The binder covers a largely helical surface of a head-tail connector protein from Tissierellales, where hydrophobic side chains lie between acidic residues and an adjoining loop. The binder is a nanobody, and both chains are numbered sequentially, without an antibody numbering scheme. All structures and outcomes described here come from computational prediction and assessment of the interface, not from measurement.

Target sequence, possibly a single domain of the protein: MINLQETKEWLRVDYDEDDTQIQLLIDTAETYLRDSIDDFDIKLVNDKFKNKAKLVMLVLVTNWYDNREFTELNVDEKVRYTINSLIQQMKHGYYGDINE

Starting nanobody sequence: EVQLLESGGGLVQPGGSLRLSCAASGRIFPGLVLAWFRQAPGKERELVSEIDRKGSTKYADSVKGRFTISRDNSKNTLYLQMNSLKPEDTAVYYCNAHLVVVGRRLDYWGQGTLVTVSS

Computed backbone of the complex, before any changes:
């Protein structure tokens, strides 16, 4: 999915003091998606699904990190709408091109 | 995956005390909002107490001053100290944890532990 180092690069964090907090945010975003989306691990082999999942996770972690809290997205309405749309696509979209 | 397991229920006389525990699995326990709910026979499940990530608490009016909720993030454990128990506290008590992400709520529930307050 996403790891600590690539997430720190995305956040532009080059120090280690927040590593435990950043890892908690990563784990929380991933657990939320896995537990709220049926067949998450099966769907994850599909590149479209995976890319959507990575983008959602990075936006959530960035928002929570910038606010130092698990808060609602503090972004303009277009970005909020797009993230919600991606989550709905991940829940209800067709990802039948997964490997058996 | 968050799994919750309650313990500490049992039979106690009115005026007695019990301490409920809820052991949680997973790495995201510190990020969860935690609660105790209860359901008496023939009644709907009701909120007893809630504790957020920062330790701020809420209590149902019927238990204020008698029950104390607490959390220990180092042990992934939620507690409910119940004092001055009354027969009307008899119920199955459920551990709850939840997240709200982009306005959507995800709940995790334990299987429950029975508390009986009777002479």
């Amino acid at each position: 999915m996403i790891n600590l180092q690539e997430t720190k690069e995305w956040l532009r964090v080059d120090y280690d003091e927040d590593d435990t907090q950043i890892q908690l945010l990563i784990d929380t975003a991933e657990t939320y998606l896995r537990d709220s989306i049926d067949d998450f691990d099966i769907k994850l082999v599909n590149d479209k699904f995976k890319n959507k999942a990575k983008l959602v996770m990075l936006v959530l972690v960035t928002n929570w990190y910038d606010n130092r809290e698990f808060t609602e997205l503090n972004v303009d309405e277009k970005v909020r709408y797009t993230i919600n749309s991606l989550i709905q696509q991940m829940k209800h979209g067709y990802y039948g091109d997964i490997n058996e | 995956e968050v799994q919750l397991l309650e313990s500490g229920g049992g039979l106690v006389q009115p005026g007695g005390s019990l301490r409920l525990s809820c052991a949680a699995s997973g790495r995201i326990f510190p990020g969860l909002v935690l609660a105790w709910f209860r359901q008496a026979p023939g009644k709907e499940r009701e909120l007893v107490s809630e504790i957020d990530r920062k330790g701020s608490t809420k209590y149902a009016d019927s238990v204020k001053g008698r029950f104390t909720i607490s959390r220990d993030n180092s042990k992934n454990t939620l507690y409910l100290q119940m004092n001055s128990l009354k027969p009307e506290d008899t119920a199955v008590y459920y551990c709850n944890a939840h997240l709200v992400v982009v306005g959507r709520r995800l709940d995790y529930w334990g299987q429950g532990t029975l508390v009986t307050v009777s002479s």

In the starting model, the binder's CDR1 lies along a target helix, with Arg27 forming a salt bridge to the target's Asp27. CDR2 meets the target loop at Glu69 and Phe70, while CDR3 covers the target's Tyr32, Leu60, Trp64 and Leu73. Each trial mutates the running best, initially this design, and is compared with it.

## Trial 1: positions 28 and 108

Mutating isoleucine 28 to asparagine and tyrosine 108 to asparagine is predicted to destabilize the complex greatly. In CDR1, Ile28 rests against the target's Asp27, Thr28 and Thr31; in CDR3, Tyr108 lies against the target's Asp35 and hydrogen-bonds to it. The variant has no reliable binding pose. Asparagine offers neither isoleucine's hydrophobic surface nor tyrosine's reach, so either loss could be responsible.

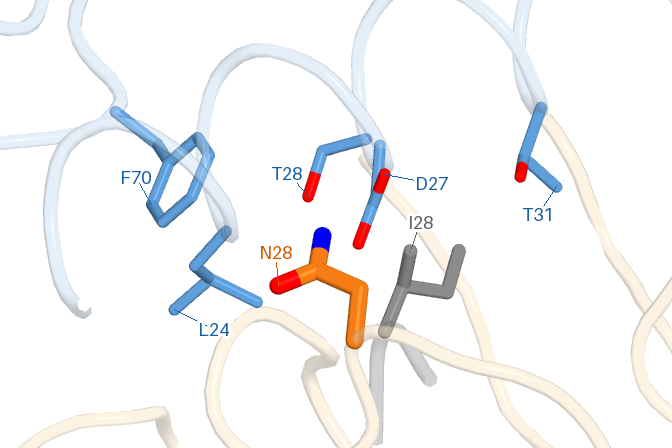
Isoleucine 28 to asparagine, overlaid on the earlier pose near the target's Asp27, Thr28 and Thr31, with the old side chain gray, the new one orange and target residues blue. Each close-up shows one of several predicted models, with close polar atoms joined by dashes; the text goes by what most predictions agree on, which may be fewer bonds.

## Trial 2: positions 53 and 108

Arginine 53 to tyrosine, combined with tyrosine 108 to serine, is expected to hurt. Arg53 in CDR2 lies against the target's Phe70 and hydrogen-bonds to its backbone, whereas the new tyrosine only grazes the target's Glu69. Ser108, probably too short to reach the target's Asp35, makes no consistent contact. The binder adopts a different pose, and the starting design stays in place.

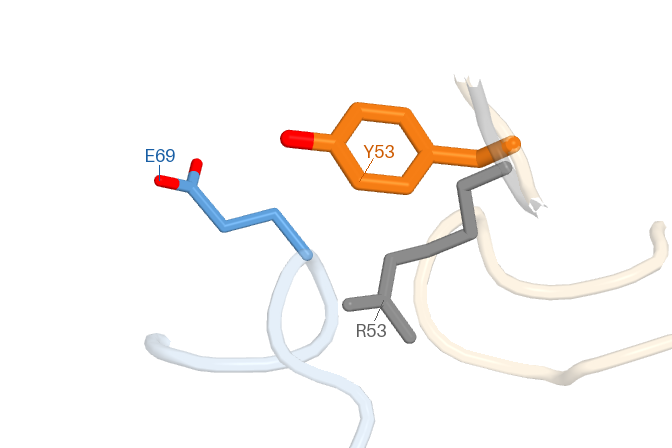
Arginine 53 to tyrosine beside the target's Glu69, with the old binder overlaid on the new pose.

## Trial 3: positions 27 and 99

Changing arginine 27 to lysine and leucine 99 to asparagine is expected to hurt severely. The original residues supply, respectively, the salt bridge to the target's Asp27 and CDR3 packing against its Thr28 and Tyr32. The variant cannot be placed with confidence. Since lysine keeps the positive charge, the polar amide at 99 is the likelier cause, although the mutations are not tested separately.

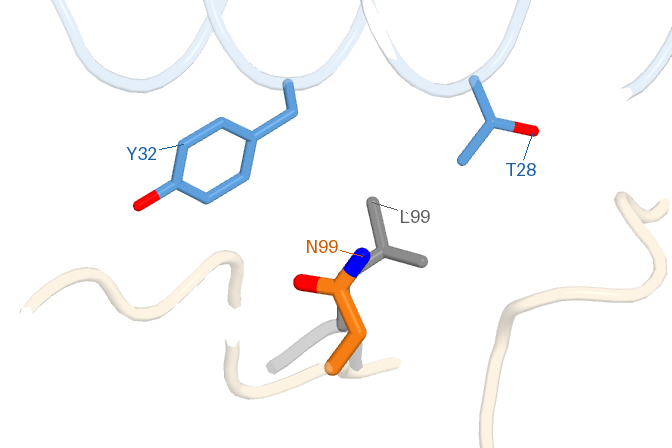
Leucine 99 to asparagine, overlaid on the earlier pose beside the target's Thr28 and Tyr32.

## Trial 4: position 56

On its own, serine 56 to tyrosine is predicted to destabilize the complex. Neither side chain at this CDR2 position touches the target consistently. Elsewhere, the binder's Val102 leaves the target's Leu73 and meets Arg80 and Ile83 instead. The effect seems indirect, and these contacts do not clearly explain it.

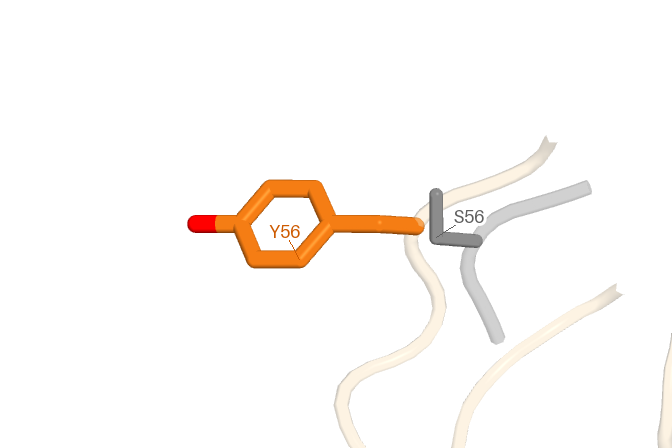
Serine 56 to tyrosine, with no target residue near enough to be drawn.

## Trial 5: position 100

A large destabilization of the complex is predicted for valine 100 to tryptophan. Val100 in CDR3 only brushes the target's Glu72, and with tryptophan no dependable pose emerges. As there is little direct contact to lose, the bulky indole may instead disturb how CDR3 sits.

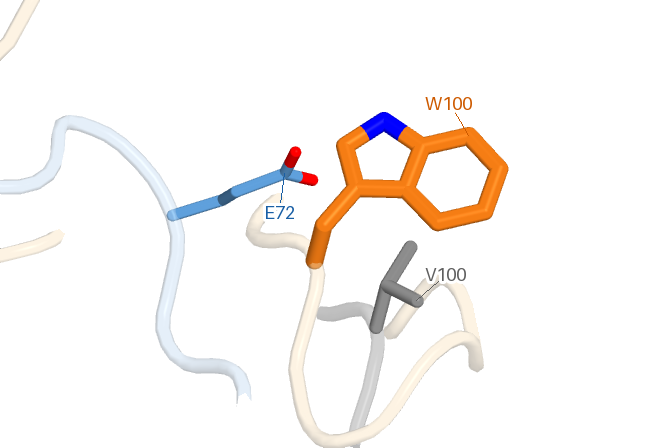
Valine 100 to tryptophan near the target's Glu72.

## Trial 6: positions 104 and 108

Together, arginine 104 to lysine and tyrosine 108 to aspartate are expected to hurt badly. Arg104 in CDR3 sits close to the target's Lys91, a pairing of like charges that lysine would preserve. Aspartate at 108 would replace the hydrogen-bonding ring with a negative charge near the target's acidic Asp35. Repulsion is plausible, but the variant's placement is too uncertain to show it, and the starting design remains the running best.

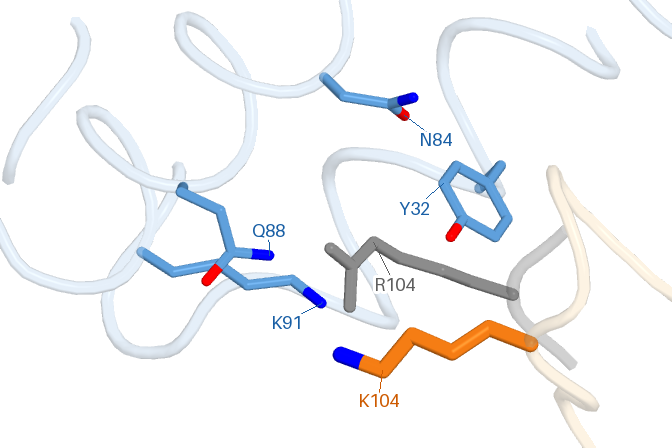
Arginine 104 to lysine, overlaid on the earlier pose near the target's Tyr32, Asn84, Gln88 and Lys91.

## Trial 7: positions 56, 102 and 104

Serine 56 to tyrosine, valine 102 to isoleucine and arginine 104 to proline are jointly predicted to stabilize the complex. The pose shifts. Val102 touches the target's Leu73 and Asn84 and makes a backbone hydrogen bond to Glu72; the larger Ile102 nestles against the target's Leu60, Asn63, Leu73 and Val75, with a backbone hydrogen bond to Arg80. Pro104 removes the positive charge near the target's Lys91, rests on Ile87 and hydrogen-bonds through its backbone to Tyr32.

The binder's Gly103 loses its backbone bond to the target's Glu72, but Val100 gains one to the target's Trp64, along with packing against Leu73. Tyr56 still makes no consistent contact and is unfavorable alone, which suggests that the benefit comes from a better hydrophobic fit of CDR3. All three mutations are carried forward.

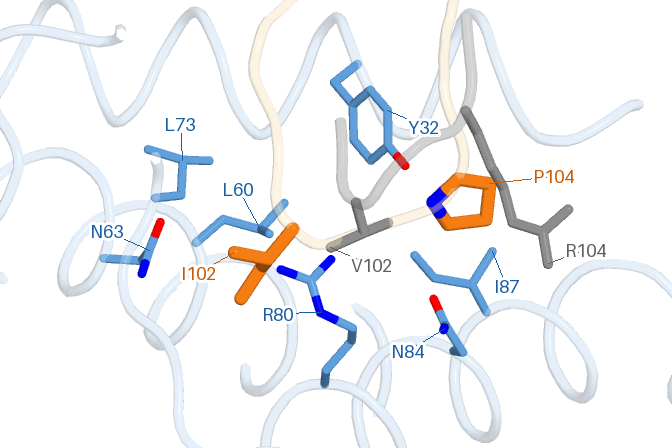
Valine 102 to isoleucine and arginine 104 to proline among the target's Tyr32, Leu60, Asn63, Leu73, Arg80 and Ile87.

## Trial 8: positions 53, 104 and 108

The combination of arginine 53 to lysine, proline 104 to glutamate and tyrosine 108 to alanine is predicted to destabilize the complex severely. In the running best, Arg53 only skims the target's Arg68 and Phe70, so the other changes probably cost more. Glutamate puts a flexible, charged residue where proline meets the target's Ile87, and alanine removes the ring that engages the target's Asp35. No credible pose is found.

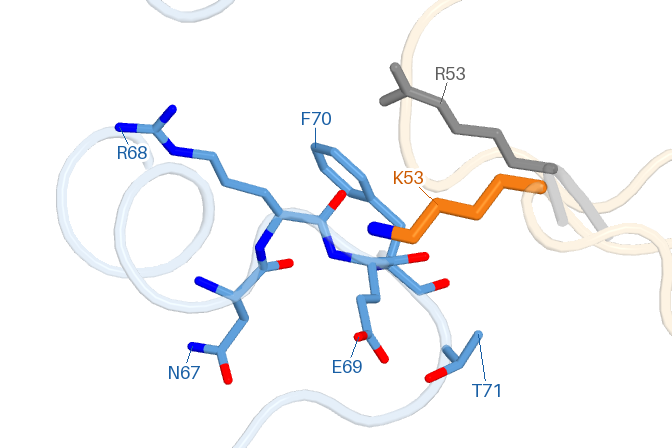
Arginine 53 to lysine, overlaid on the earlier pose beside the target loop from Asn67 to Thr71.

## Trial 9: position 31

Glycine 31 to leucine is expected to help. Glycine at this CDR1 position hardly reaches the target's Phe70, whereas leucine settles against the target's Leu24 and Thr28. Covering this patch of helix with a hydrophobic side chain apparently outweighs the loss of the backbone hydrogen bond from the binder's Ile102 to the target's Arg80. The variant becomes the running best.

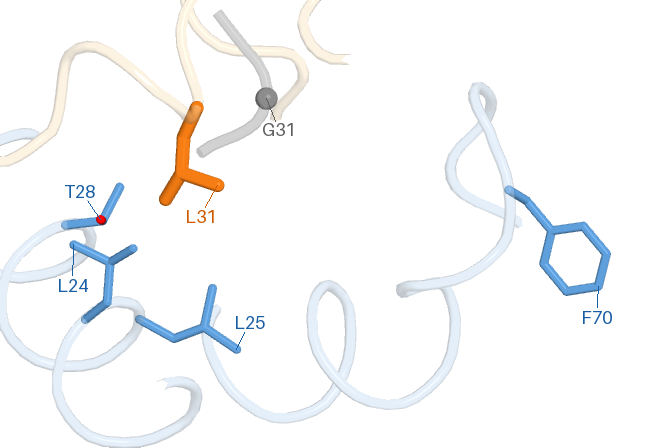
Glycine 31 to leucine with the target's Leu24, Leu25, Thr28 and Phe70.

## Trial 10: position 100

In the present background, valine 100 to tryptophan is predicted to destabilize the complex strongly. Tryptophan keeps valine's backbone hydrogen bond to the target's Trp64 and its contact with Leu73. It adds packing against the target's Trp64, Asn67, Thr71 and Glu72, and a hydrogen bond to the Thr71 backbone. The binder's Arg53 also gains a bond to the target's Asn67 backbone, while its Leu31 loses contact with the target's Leu24.

These mostly added contacts do not account for the result. With trial 5, it suggests that tryptophan is too bulky here, however much surface it touches. Valine is retained.

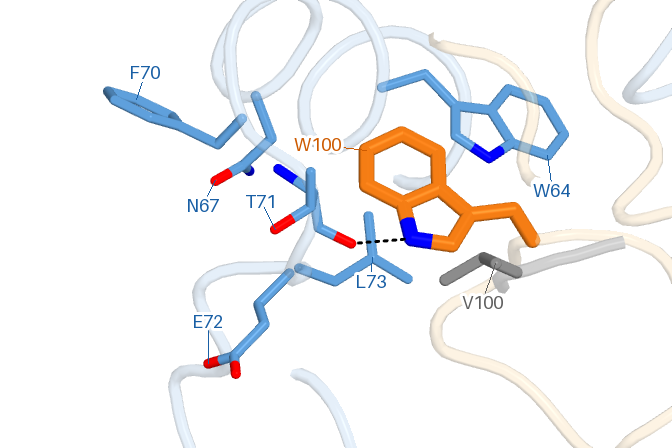
Valine 100 to tryptophan against the target's Trp64, Asn67, Thr71, Glu72 and Leu73.

## Trial 11: positions 28, 31 and 101

Mutating isoleucine 28 to threonine, leucine 31 to tyrosine and valine 101 to asparagine is expected to hurt considerably. The new threonine keeps isoleucine's contacts with the target's Thr28 and Thr31, and the tyrosine touches the target's Leu24 and Leu25 in place of Leu24 and Thr28. In CDR3, Asn101 lies against the target's Tyr32 and Trp64, as valine does. The binder's Ile102 gains the target's Ile83, but Arg53 loses a hydrogen bond to the target's Phe70 backbone.

With the partners so little changed, the cost may lie in burying polar groups, particularly an amide against aromatic rings, though no mutation is isolated.

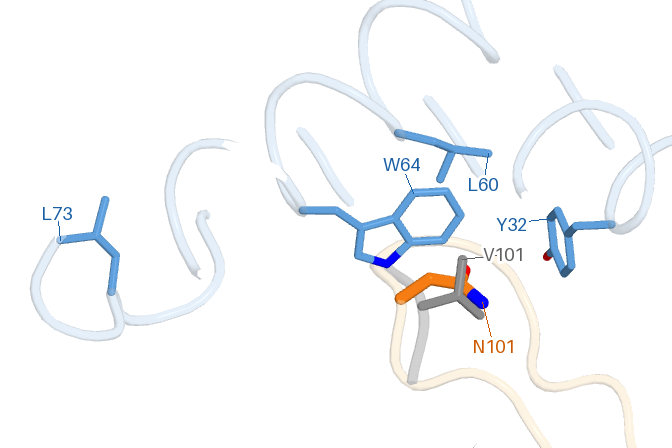
Valine 101 to asparagine among the target's Tyr32, Leu60, Trp64 and Leu73.

## Trial 12: positions 31 and 99

Leucine 31 to methionine, paired with leucine 99 to tyrosine, is predicted to stabilize the complex. The longer, flexible Met31 keeps leucine's contacts with the target's Leu24 and Thr28 and extends to Leu25 and Trp64. Tyr99 gives up leucine's contact with the target's Trp64, but stays against Thr28 and Tyr32 and adds a hydrogen bond to the Tyr32 backbone. The binder's Ile28 and Ile102 also gain the target's Asp27 and Ile83, respectively. The mutations may complement each other, with methionine taking over the contact that tyrosine gives up, and both are kept.

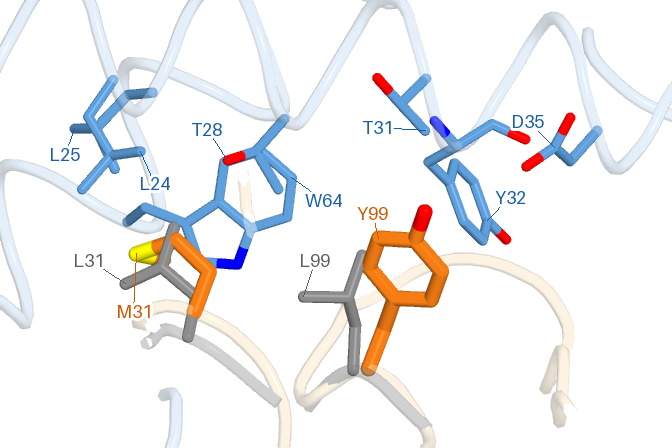
Leucine 31 to methionine and leucine 99 to tyrosine beside the target's Leu24, Leu25, Thr28, Tyr32 and Trp64.

## Trial 13: positions 99 and 104

Tyrosine 99 to tryptophan with proline 104 to alanine is expected to hurt substantially. Trp99 still covers the target's Thr28 and Tyr32 and reaches Leu73, but lacks the hydrogen bond to the Tyr32 backbone. Ala104 keeps none of proline's contacts with the target's Tyr32, Asn84 and Ile87.

The binder's Met31 and Val100 lose their contacts with the target's Trp64, and Lys54 loses a hydrogen bond to the target's Arg68 backbone. New packing against the target's Asp27 and Arg80 does not appear to compensate. A larger ring, a less rigid loop or both may unsettle CDR3.

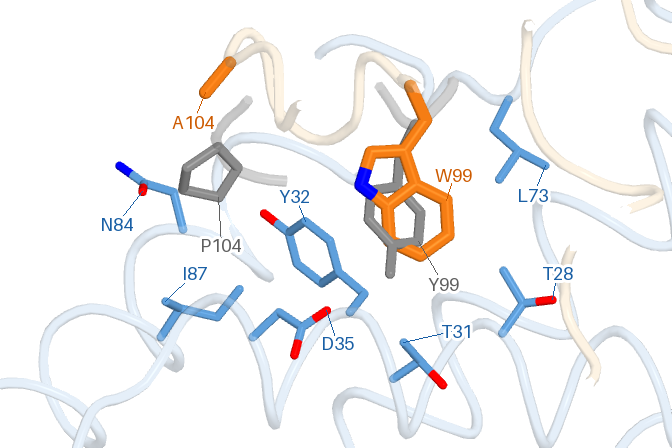
Tyrosine 99 to tryptophan and proline 104 to alanine near the target's Thr28, Tyr32, Leu73, Asn84 and Ile87.

## Trial 14: positions 28, 52 and 108

Changing isoleucine 28 to leucine, aspartate 52 to threonine and tyrosine 108 to isoleucine is predicted to destabilize the complex greatly. Leucine is a conservative substitute against the target's Asp27, Thr28 and Thr31, and Asp52 in CDR2 has only marginal contact with the target's Thr71. Suspicion therefore falls on Ile108, whose side chain cannot hydrogen-bond to the target's Asp35, but there is no trustworthy pose to confirm it.

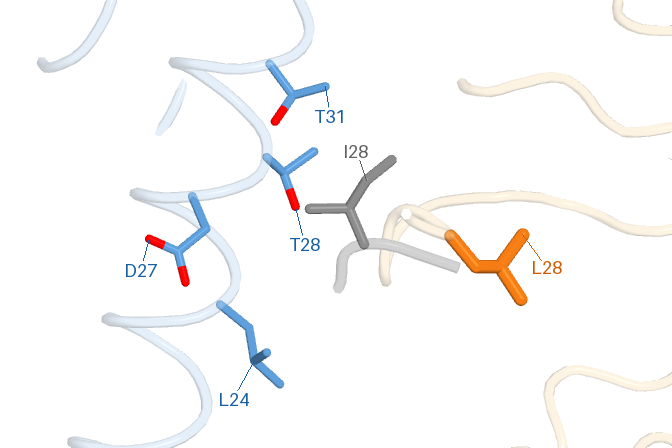
Isoleucine 28 to leucine beside the target's Leu24, Asp27, Thr28 and Thr31.

## Trial 15: position 102

The single mutation isoleucine 102 to lysine is expected to hurt severely. Ile102 occupies a mostly hydrophobic pocket formed by the target's Leu60, Asn63, Leu73, Val75 and Ile83, and the lysine variant has no well-defined pose. Burying a charge in that pocket would probably cost hydration that the surroundings cannot replace.

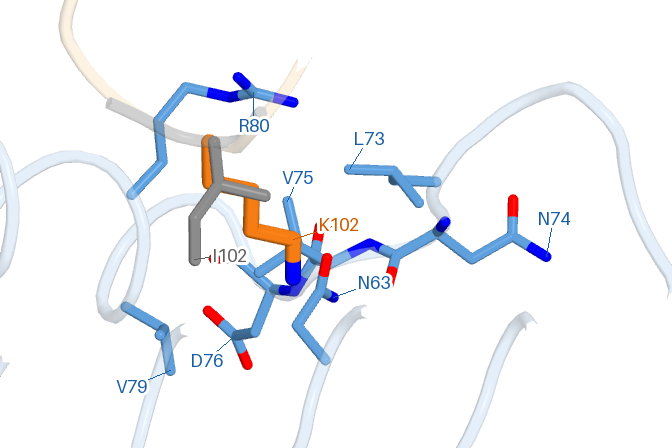
Isoleucine 102 to lysine, overlaid on the earlier pose near the target's Asn63, Leu73, Val75 and Arg80.

## Trial 16: positions 100 and 108

Valine 100 to isoleucine and tyrosine 108 to isoleucine are together predicted to destabilize the complex strongly. Val100 bonds through its backbone to the target's Trp64 and touches Leu73, while Tyr108 holds the target's Asp35. The variant cannot be positioned reliably. Crowding at 100, the missing hydroxyl at 108 or both could be the cause, and neither mutation is kept.

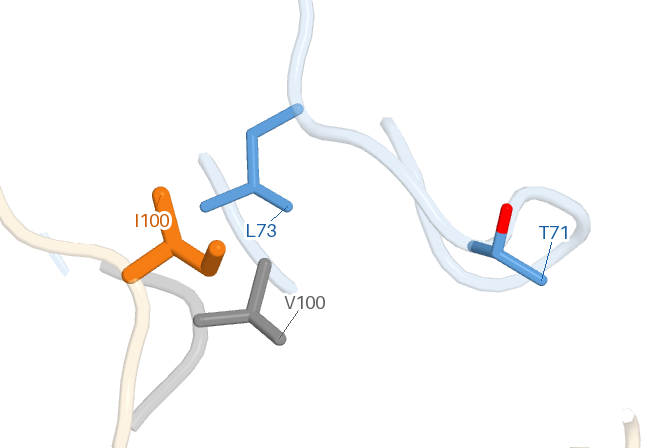
Valine 100 to isoleucine, overlaid on the earlier pose beside the target's Thr71 and Leu73.

## The resulting design

The best design overall comes from trial 12. It carries Met31, Tyr56, Tyr99, Ile102 and Pro104, and is predicted to form a far more stable complex than the starting design, with a confidently modelled interface. Tyr56 now rests against the target's Thr71, although its own benefit is not established.

Final nanobody sequence: EVQLLESGGGLVQPGGSLRLSCAASGRIFPMLVLAWFRQAPGKERELVSEIDRKGYTKYADSVKGRFTISRDNSKNTLYLQMNSLKPEDTAVYYCNAHYVVIGPRLDYWGQGTLVTVSS

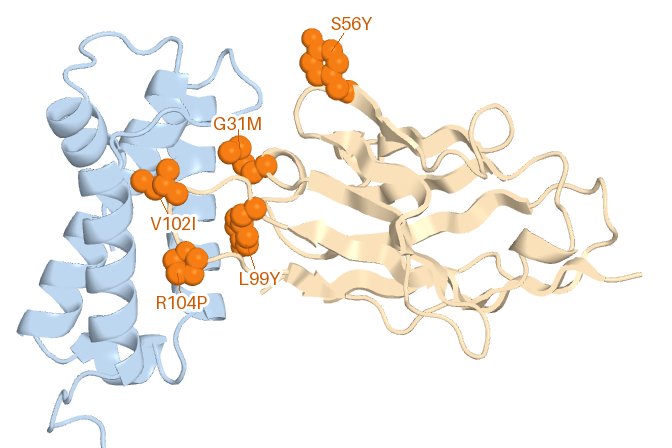
The whole final complex, with the target pale blue, the binder pale orange and side chains that differ from the start as orange spheres.

The predictions favor a binder that covers this target's hydrophobic center with closely fitting side chains. Position 102 suits isoleucine in the pocket around the target's Leu60, Leu73 and Val75, and position 31 suits leucine or methionine against the target's Leu24 and Thr28. Valine at 100 and 101 fits around the target's Trp64. Tyr99 and Pro104, each introduced alongside other mutations, combine packing with hydrogen bonds to the target's Tyr32.

At the rim, the favored designs keep Arg27 and Ile28 at the target's Asp27, and Arg53 and Lys54 bonded to the backbone of the target loop. They also keep Tyr108 at the target's Asp35: every variant replacing it fares worse, although it is never mutated alone. The predictions argue most directly against tryptophan at 100 and a positive charge at 102, and more tentatively against small polar residues at 28, 99 and 101 or the loss of proline at 104.